A nanobody against a DUF2218 domain from Terasakiella pusilla

The nanobody covered a largely helical surface of the DUF2218 domain-containing protein from Terasakiella pusilla, where aromatic and aliphatic side chains lay among charged ones. All structures and outcomes described here were computed, with each mutation judged from a modelled interface and nothing measured.

Target sequence: MIGCHAIVKTEQASKYLQQLCKHFSHKIEVEYTPTAGLIKFPPAFCELKATPDSLTFYFETESTENQKVYQDVLESHLVRFAHKETLSFVWKEGAV

Starting nanobody sequence: EVQLVESGGGLVQAGGSLRLSCVASGIDLDMDWMAWYRQPPGNERDWVATISDDTPKYADSVKGRFTVSRDNAKNTLYLQMNSLEPEDTATYYCWDPLRNIWGQGTLVTVSS

Here is the predicted structure of the unmutated complex.
């Protein structure tokens, strides 16, 4: 398993966390609260954490090629939810 | 039980075109995001294209030649391959990243 993370600066972190988790919960297993989420794509998964000023993603995936696919899909969904602001994604290897 | 079945592969001359299909069965597949990969003979599986909603992304080696699309009514993902080159020879797979399900693959051979 290969890990990566991103920290996205936003004052709307809890809102976006819940929107994203609700969206995927129609398709796959998701657990979430207003401040923490877990989206399961076995054997991969994505953890989310919201603070007043940031939304943090942590992915574990089987390969760097699969990692790219998951990153692209998350970014595209958040961009759609965040129609009132521009989000910046910087993915880094490993855990937060 | 979800299954993905690729079809449409075969032998084609360089410069030719093929359209691959990936049909999902077992559930009503959400086509929000799907991917195509390929494995050239004796090599690792390489990413080819991803479609998320109506926004596709492509590997540089296929950009401008390949087009990914979907038909929601048929629960089918397509890969249109134009201007094929011998280096496009590979077994092509579709992948559902949400469920981590791969098809069994369809062989494309491009002859010079």
């Amino acid at each position: 398993m290969i890990g990566c993370h991103a920290i996205v600066k936003t004052e709307q972190a809890s809102k976006y966390l819940q929107q994203l988790c609700k969206h995927f919960s129609h398709k796959i297993e998701v657990e979430y609260t207003p401040t923490a989420g877990l989206i399961k794509f076995p054997p991969a998964f994505c953890e989310l954490k919201a603070t007043p000023d940031s939304l943090t993603f942590y992915f574990e995936t089987e390969s760097t090629e699969n990692q790219k696919v998951y990153q692209d899909v998350l970014e595209s969904h958040l961009v759609r939810f965040a129609h009132k602001e521009t989000l910046s994604f910087v993915w880094k290897e490993g855990a937060v | 039980e979800v299954q993905l079945v690729e079809s449409g592969g075969g032998l084609v001359q360089a410069g030719g075109s093929l359209r691959l299909s990936c049909v999902a069965s077992g559930i009503d597949l959400d086509m929000d995001w799907m991917a195509w990969y390929r494995q050239p003979p004796g090599n690792e599986r390489d990413w080819v294209a991803t479609i998320s909603d109506d926004t596709p992304k492509y590997a540089d080696s296929v950009k401008g030649r390949f087009t990914v699309s979907r038909d929601n009514a048929k629960n089918t993902l397509y890969l249109q391959m134009n201007s094929l080159e011998p280096e496009d020879t590979a077994t092509y797979y579709c992948w559902d990243p949400l469920r981590n399900i791969w098809g069994q693959g369809t062989l494309v051979t491009v002859s010079s």

Residues are numbered sequentially along each chain, without an antibody numbering scheme. At the start, the binder's CDR1 met the target's Lys27 and a hydrophobic patch including Phe24, Phe41, Val69, Tyr70 and Val73, which CDR3 partly shared. CDR2 and the framework lay along the target helix running from Glu65 to Arg80. Each variant carried one or more binder mutations and was compared with the parent, the best design up to that point.

Lys57Arg, in CDR2, came out about level with the parent in the prediction and was not kept. Both side chains lay against the target's Asp72 and formed a salt bridge with it, so either positive group seemed to serve.

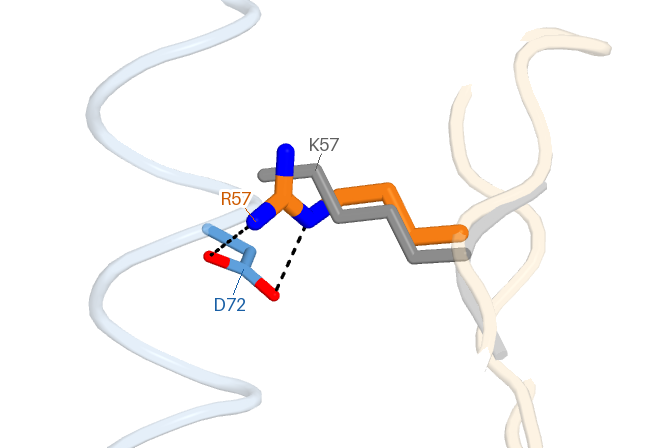
Lys57Arg beside the target's Asp72, with the old side chain gray, the new one orange and target residues blue. Here and below, any dashes link polar atoms that lie close in one sampled model; the text goes by what most predictions agree on, which may be fewer bonds.

Trp33Asp/Pro97Val came out far ahead and became the parent. In CDR1, the tryptophan had spread across the target's Phe24, Phe41, Val69, Tyr70 and Val73, whereas the aspartate touched Val73 and hydrogen-bonded to His77. In CDR3, valine retained proline's packing on the target's Val69 and Tyr70 but lost the backbone hydrogen bond to Tyr70. The binder's Trp47 also reached the target's Val69, and Lys57 gained a salt bridge to Glu75. Shedding a bulky ring may have let the nanobody settle better, although neither mutation could be credited alone.

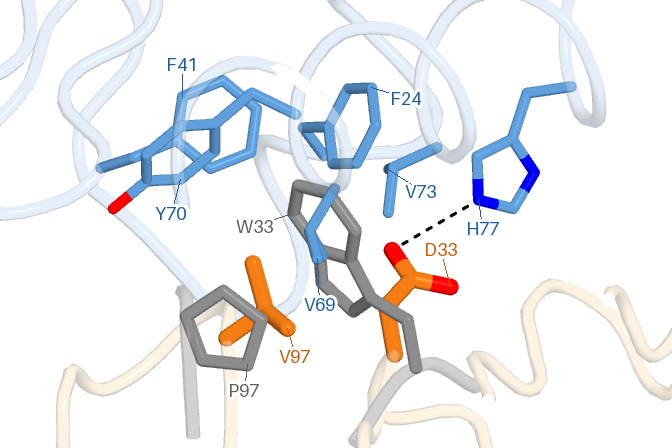
Trp33Asp/Pro97Val with the target's Phe24, Phe41, Val69, Tyr70, Val73 and His77.

Asn100Ala, in CDR3, made little difference to the prediction and was set aside. Asparagine had rested on the target's Pro42 and hydrogen-bonded to its backbone, while alanine only grazed Pro42 and Tyr70. That bond was apparently dispensable.

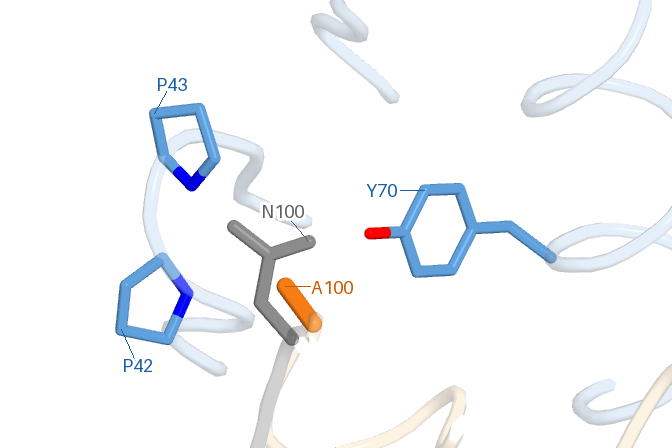
Asn100Ala near the target's Pro42, Pro43 and Tyr70.

With Thr50Ile, in CDR2, the design came out behind. Like threonine, isoleucine only brushed the target's Val69, Asp72 and Val73. Meanwhile the binder's Ala35 lost its packing on Val69, and Asp32 its salt bridge to the target's Lys27, suggesting that the added bulk disturbed neighbouring contacts.

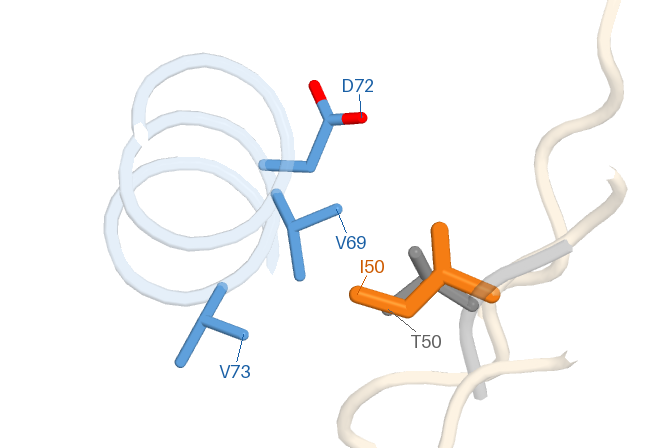
Thr50Ile facing the target's Val69, Asp72 and Val73.

Asp33Met fell far behind in the prediction. Aspartate had offered a short, polar partner to the target's His77; with the longer, nonpolar methionine, the nanobody could not be placed reliably. No new contacts could be read, but the result suggested that this position depended on aspartate's size or hydrogen bonding.

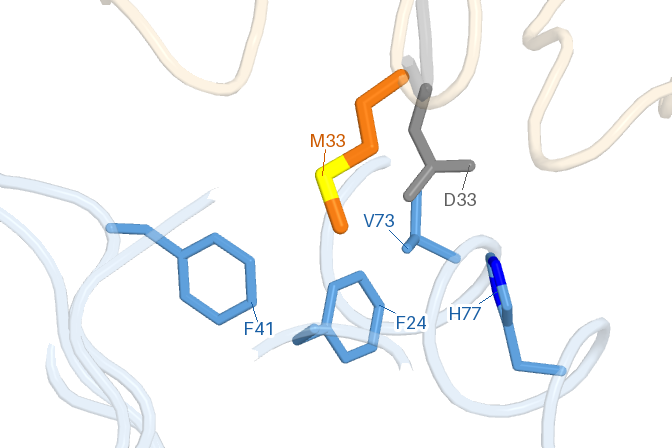
Asp33Met with the target's Phe24, Phe41, Val73 and His77.

The variant Asp28Tyr/Val97Tyr came out far behind the parent. Position 28, in CDR1, made no lasting contact with either side chain. Tyr97 added the target's Val73 to valine's contacts and formed a backbone hydrogen bond to Tyr70. However, the binder's Asp33 lost its hold on Val73 and His77 and, along with Asp53, paired with the target's Lys27. The large ring at 97 may have forced this rearrangement, though its effect was not isolated.

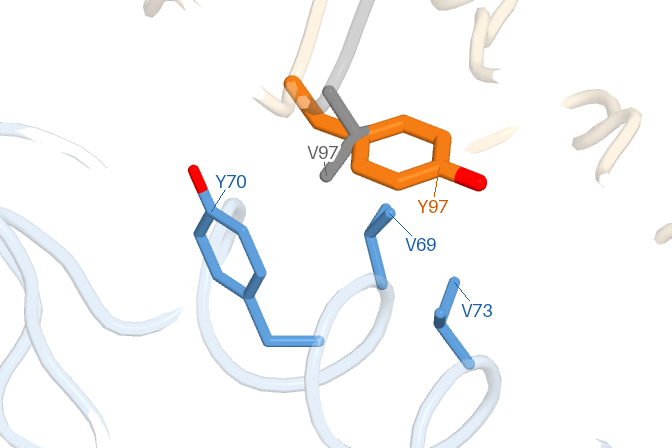
Val97Tyr against the target's Val69, Tyr70 and Val73.

Ser52Arg, in CDR2, ended up behind. Serine had scarcely touched the target's Val73, Ser76 and His77, whereas arginine packed on Asp72, Val73 and Ser76 and hydrogen-bonded to Ser76. CDR3 gained hydrogen bonds too, but the binder's Asp33 parted from His77 and Ala35 from the target's Val69. The long side chain seemed to make its contacts at the expense of more useful ones.

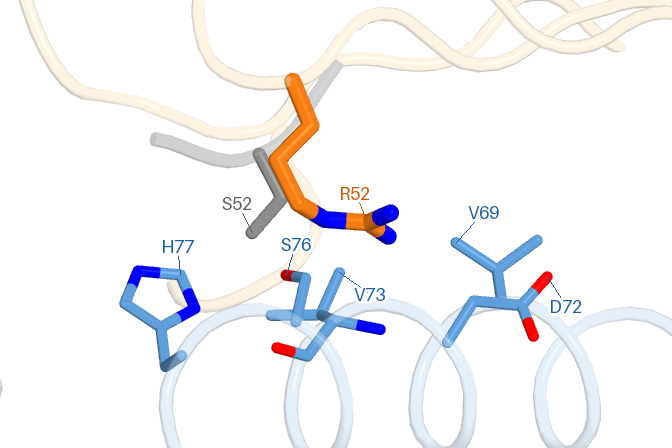
Ser52Arg with the target's Val69, Asp72, Val73, Ser76 and His77.

The prediction placed Asp32Asn/Lys57Gly behind the parent. In CDR1, asparagine gave up aspartate's salt bridge to the target's Lys27, although the binder's Asp30 formed one instead. Glycine at 57 lost the packing on the target's Asp72 and the salt bridges to Asp72 and Glu75. Leaving this acidic pair without its partner was the likelier cost, but the mutations were tested only together.

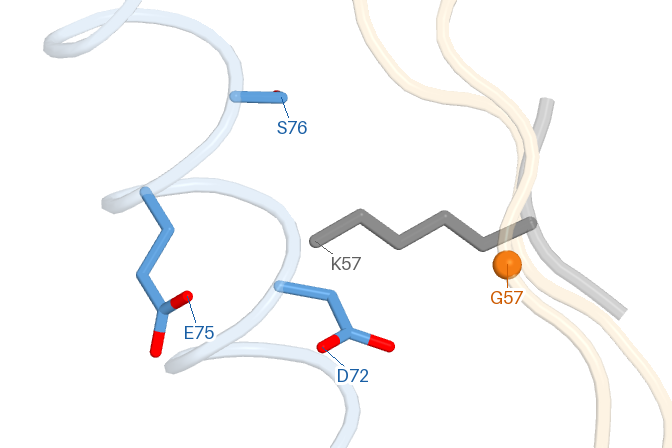
Lys57Gly near the target's Asp72, Glu75 and Ser76.

Ser52Asn/Leu98Phe came out behind as well. Asn52 replaced serine's glancing contacts with packing on the target's Val73 and Ser76 and hydrogen bonds to Ser76 and the Asp72 backbone. In CDR3, Phe98 met the same target residues as leucine: Phe24, Lys27, Ile28 and Phe41. The binder's Asn100 lost its packing on the target's Pro42. Either larger side chain might have crowded its site; the contacts did not settle the matter.

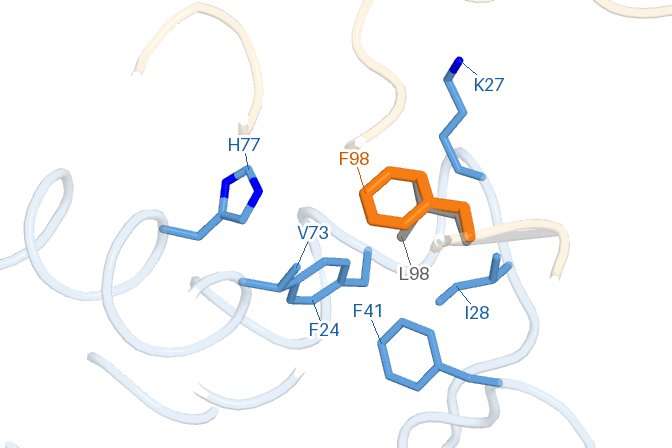
Leu98Phe with the target's Phe24, Lys27, Ile28, Phe41, Val73 and His77.

Asp32Lys finished roughly even with the parent and was not carried forward. The salt bridge to the target's Lys27 disappeared, and the new lysine made only faint contact there. The binder's Asp30 again took over the pairing, which may explain why even a charge reversal was tolerated.

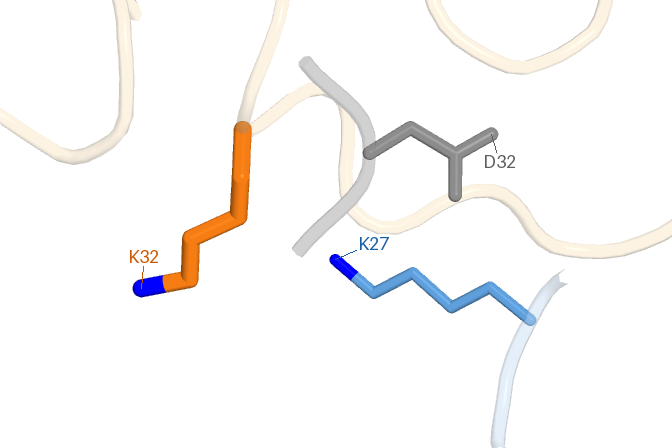
Asp32Lys beside the target's Lys27.

Thr50Arg came out behind in the prediction. Where threonine had made only light contact, arginine packed on the target's Asp72 and hydrogen-bonded to Ser76. Yet the framework's Tyr37 lost its hydrogen bond to the backbone of the target's Glu65, and Ala35 again left Val69. Two chemically different replacements had now cost the same contact, pointing to limited room at position 50.

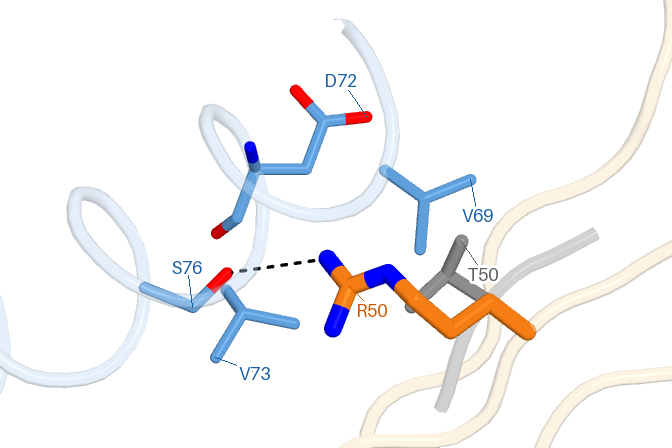
Thr50Arg with the target's Val69, Asp72, Val73 and Ser76.

Ser52Ala came out ahead and was adopted as the parent. Alanine packed on the target's Val73, which serine had only skimmed, and the binder's Thr50 gained a hydrogen bond to Asp72. A methyl group probably suited this close, nonpolar contact better than a hydroxyl, without the bulk of arginine or asparagine.

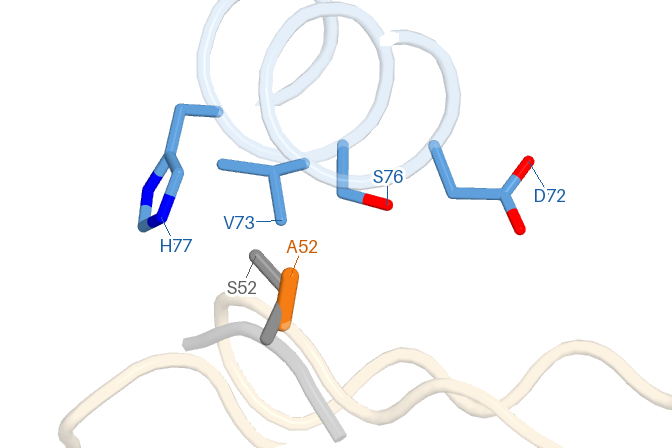
Ser52Ala facing the target's Asp72, Val73, Ser76 and His77.

Asp53Ala, in CDR2, moved ahead in the prediction and was kept. Aspartate had lain against the target's His77 and Arg80, forming a salt bridge with the latter. Alanine packed on Ser76 and His77 and hydrogen-bonded to Arg80 through the backbone, while the binder's Val97 reached the target's Val73. A closer fit to the helix may have outweighed the lost salt bridge, since charged groups pay a price for shedding water.

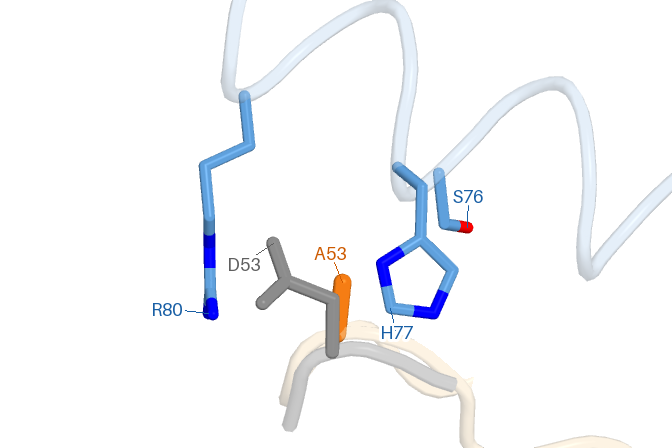
Asp53Ala with the target's Ser76, His77 and Arg80.

Asn100Asp left the design behind its parent. Both residues packed on the target's Pro42, and an unfavorable approach between the binder's Glu44 and the target's Glu65 actually disappeared. The contacts did not explain the outcome, although alanine's earlier neutrality hinted that the added charge was responsible.

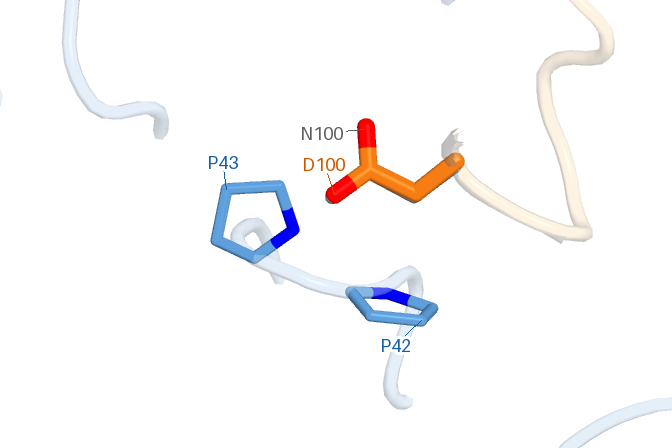
Asn100Asp near the target's Pro42 and Pro43.

For Asp54Glu, in CDR2, the prediction was essentially unchanged, and the parent stayed. Aspartate had been at the fringe of the target's Arg80, and glutamate found no steady partner, so the position appeared peripheral.

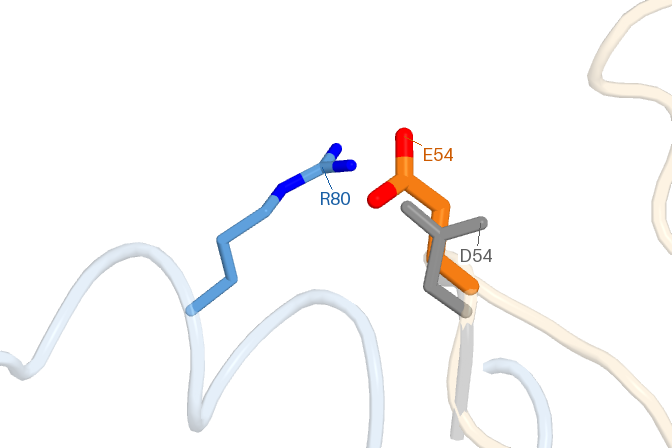
Asp54Glu near the target's Arg80.

Ala52Arg/Ala53Tyr came out far behind. The alanines had fitted against the target's Val73, Ser76 and His77, and with both enlarged, no dependable binding arrangement emerged. Crowding against the helix was a plausible cause, consistent with the earlier arginine at 52, though the share due to Tyr53 was unknown.

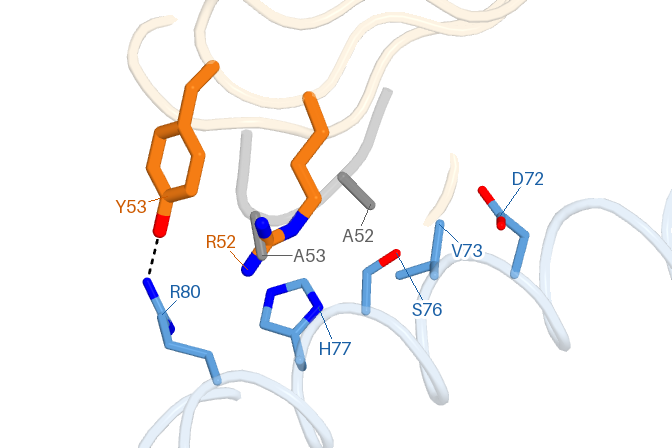
Ala52Arg/Ala53Tyr with the target's Asp72, Val73, Ser76, His77 and Arg80.

The best design overall carried Trp33Asp/Ser52Ala/Asp53Ala/Pro97Val. It came out far ahead of the starting nanobody in the prediction, with a confidently modelled interface.

Final nanobody sequence: EVQLVESGGGLVQAGGSLRLSCVASGIDLDMDDMAWYRQPPGNERDWVATIAADTPKYADSVKGRFTVSRDNAKNTLYLQMNSLEPEDTATYYCWDVLRNIWGQGTLVTVSS

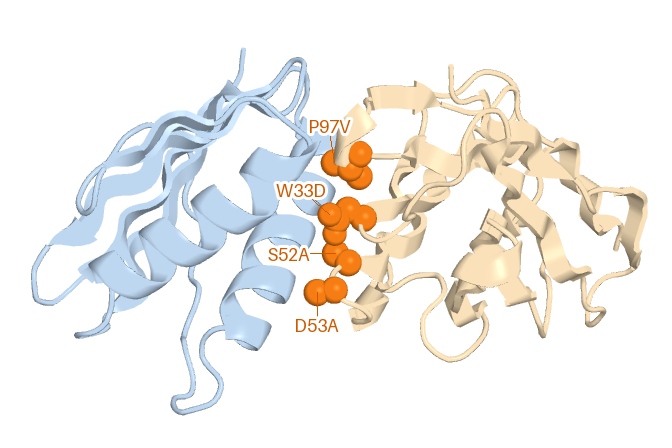
The final complex, with the target pale blue, the binder pale orange and the side chains that differ from the start as orange spheres.

Taken together, the predictions favored compact binder side chains along the target's helix: aspartate at 33 for His77, threonine at 50 for Asp72, and alanines at 52 and 53 against Val73, Ser76 and His77. A positive residue at 57 suited the target's Asp72 and Glu75, while the binder's Asp30 could supply the acidic partner for Lys27. Nonpolar packing came from the binder's Val97 on Val69, Tyr70 and Val73, and from Leu98 on Phe24, Ile28 and Phe41. The binder's Ala35, Tyr37, Trp47 and Trp95 also surrounded the target's Val69, though they were never varied.

Binder positions 32 and 54 appeared more forgiving, and 100 accepted alanine. The predictions argued against methionine at 33, aspartate at 100 and larger side chains at 50 and 52, and less certainly against aromatic rings at 53, 97 and 98 or removal of the charge at 57. On this surface they favored a close fit over extra contacts that displaced existing ones.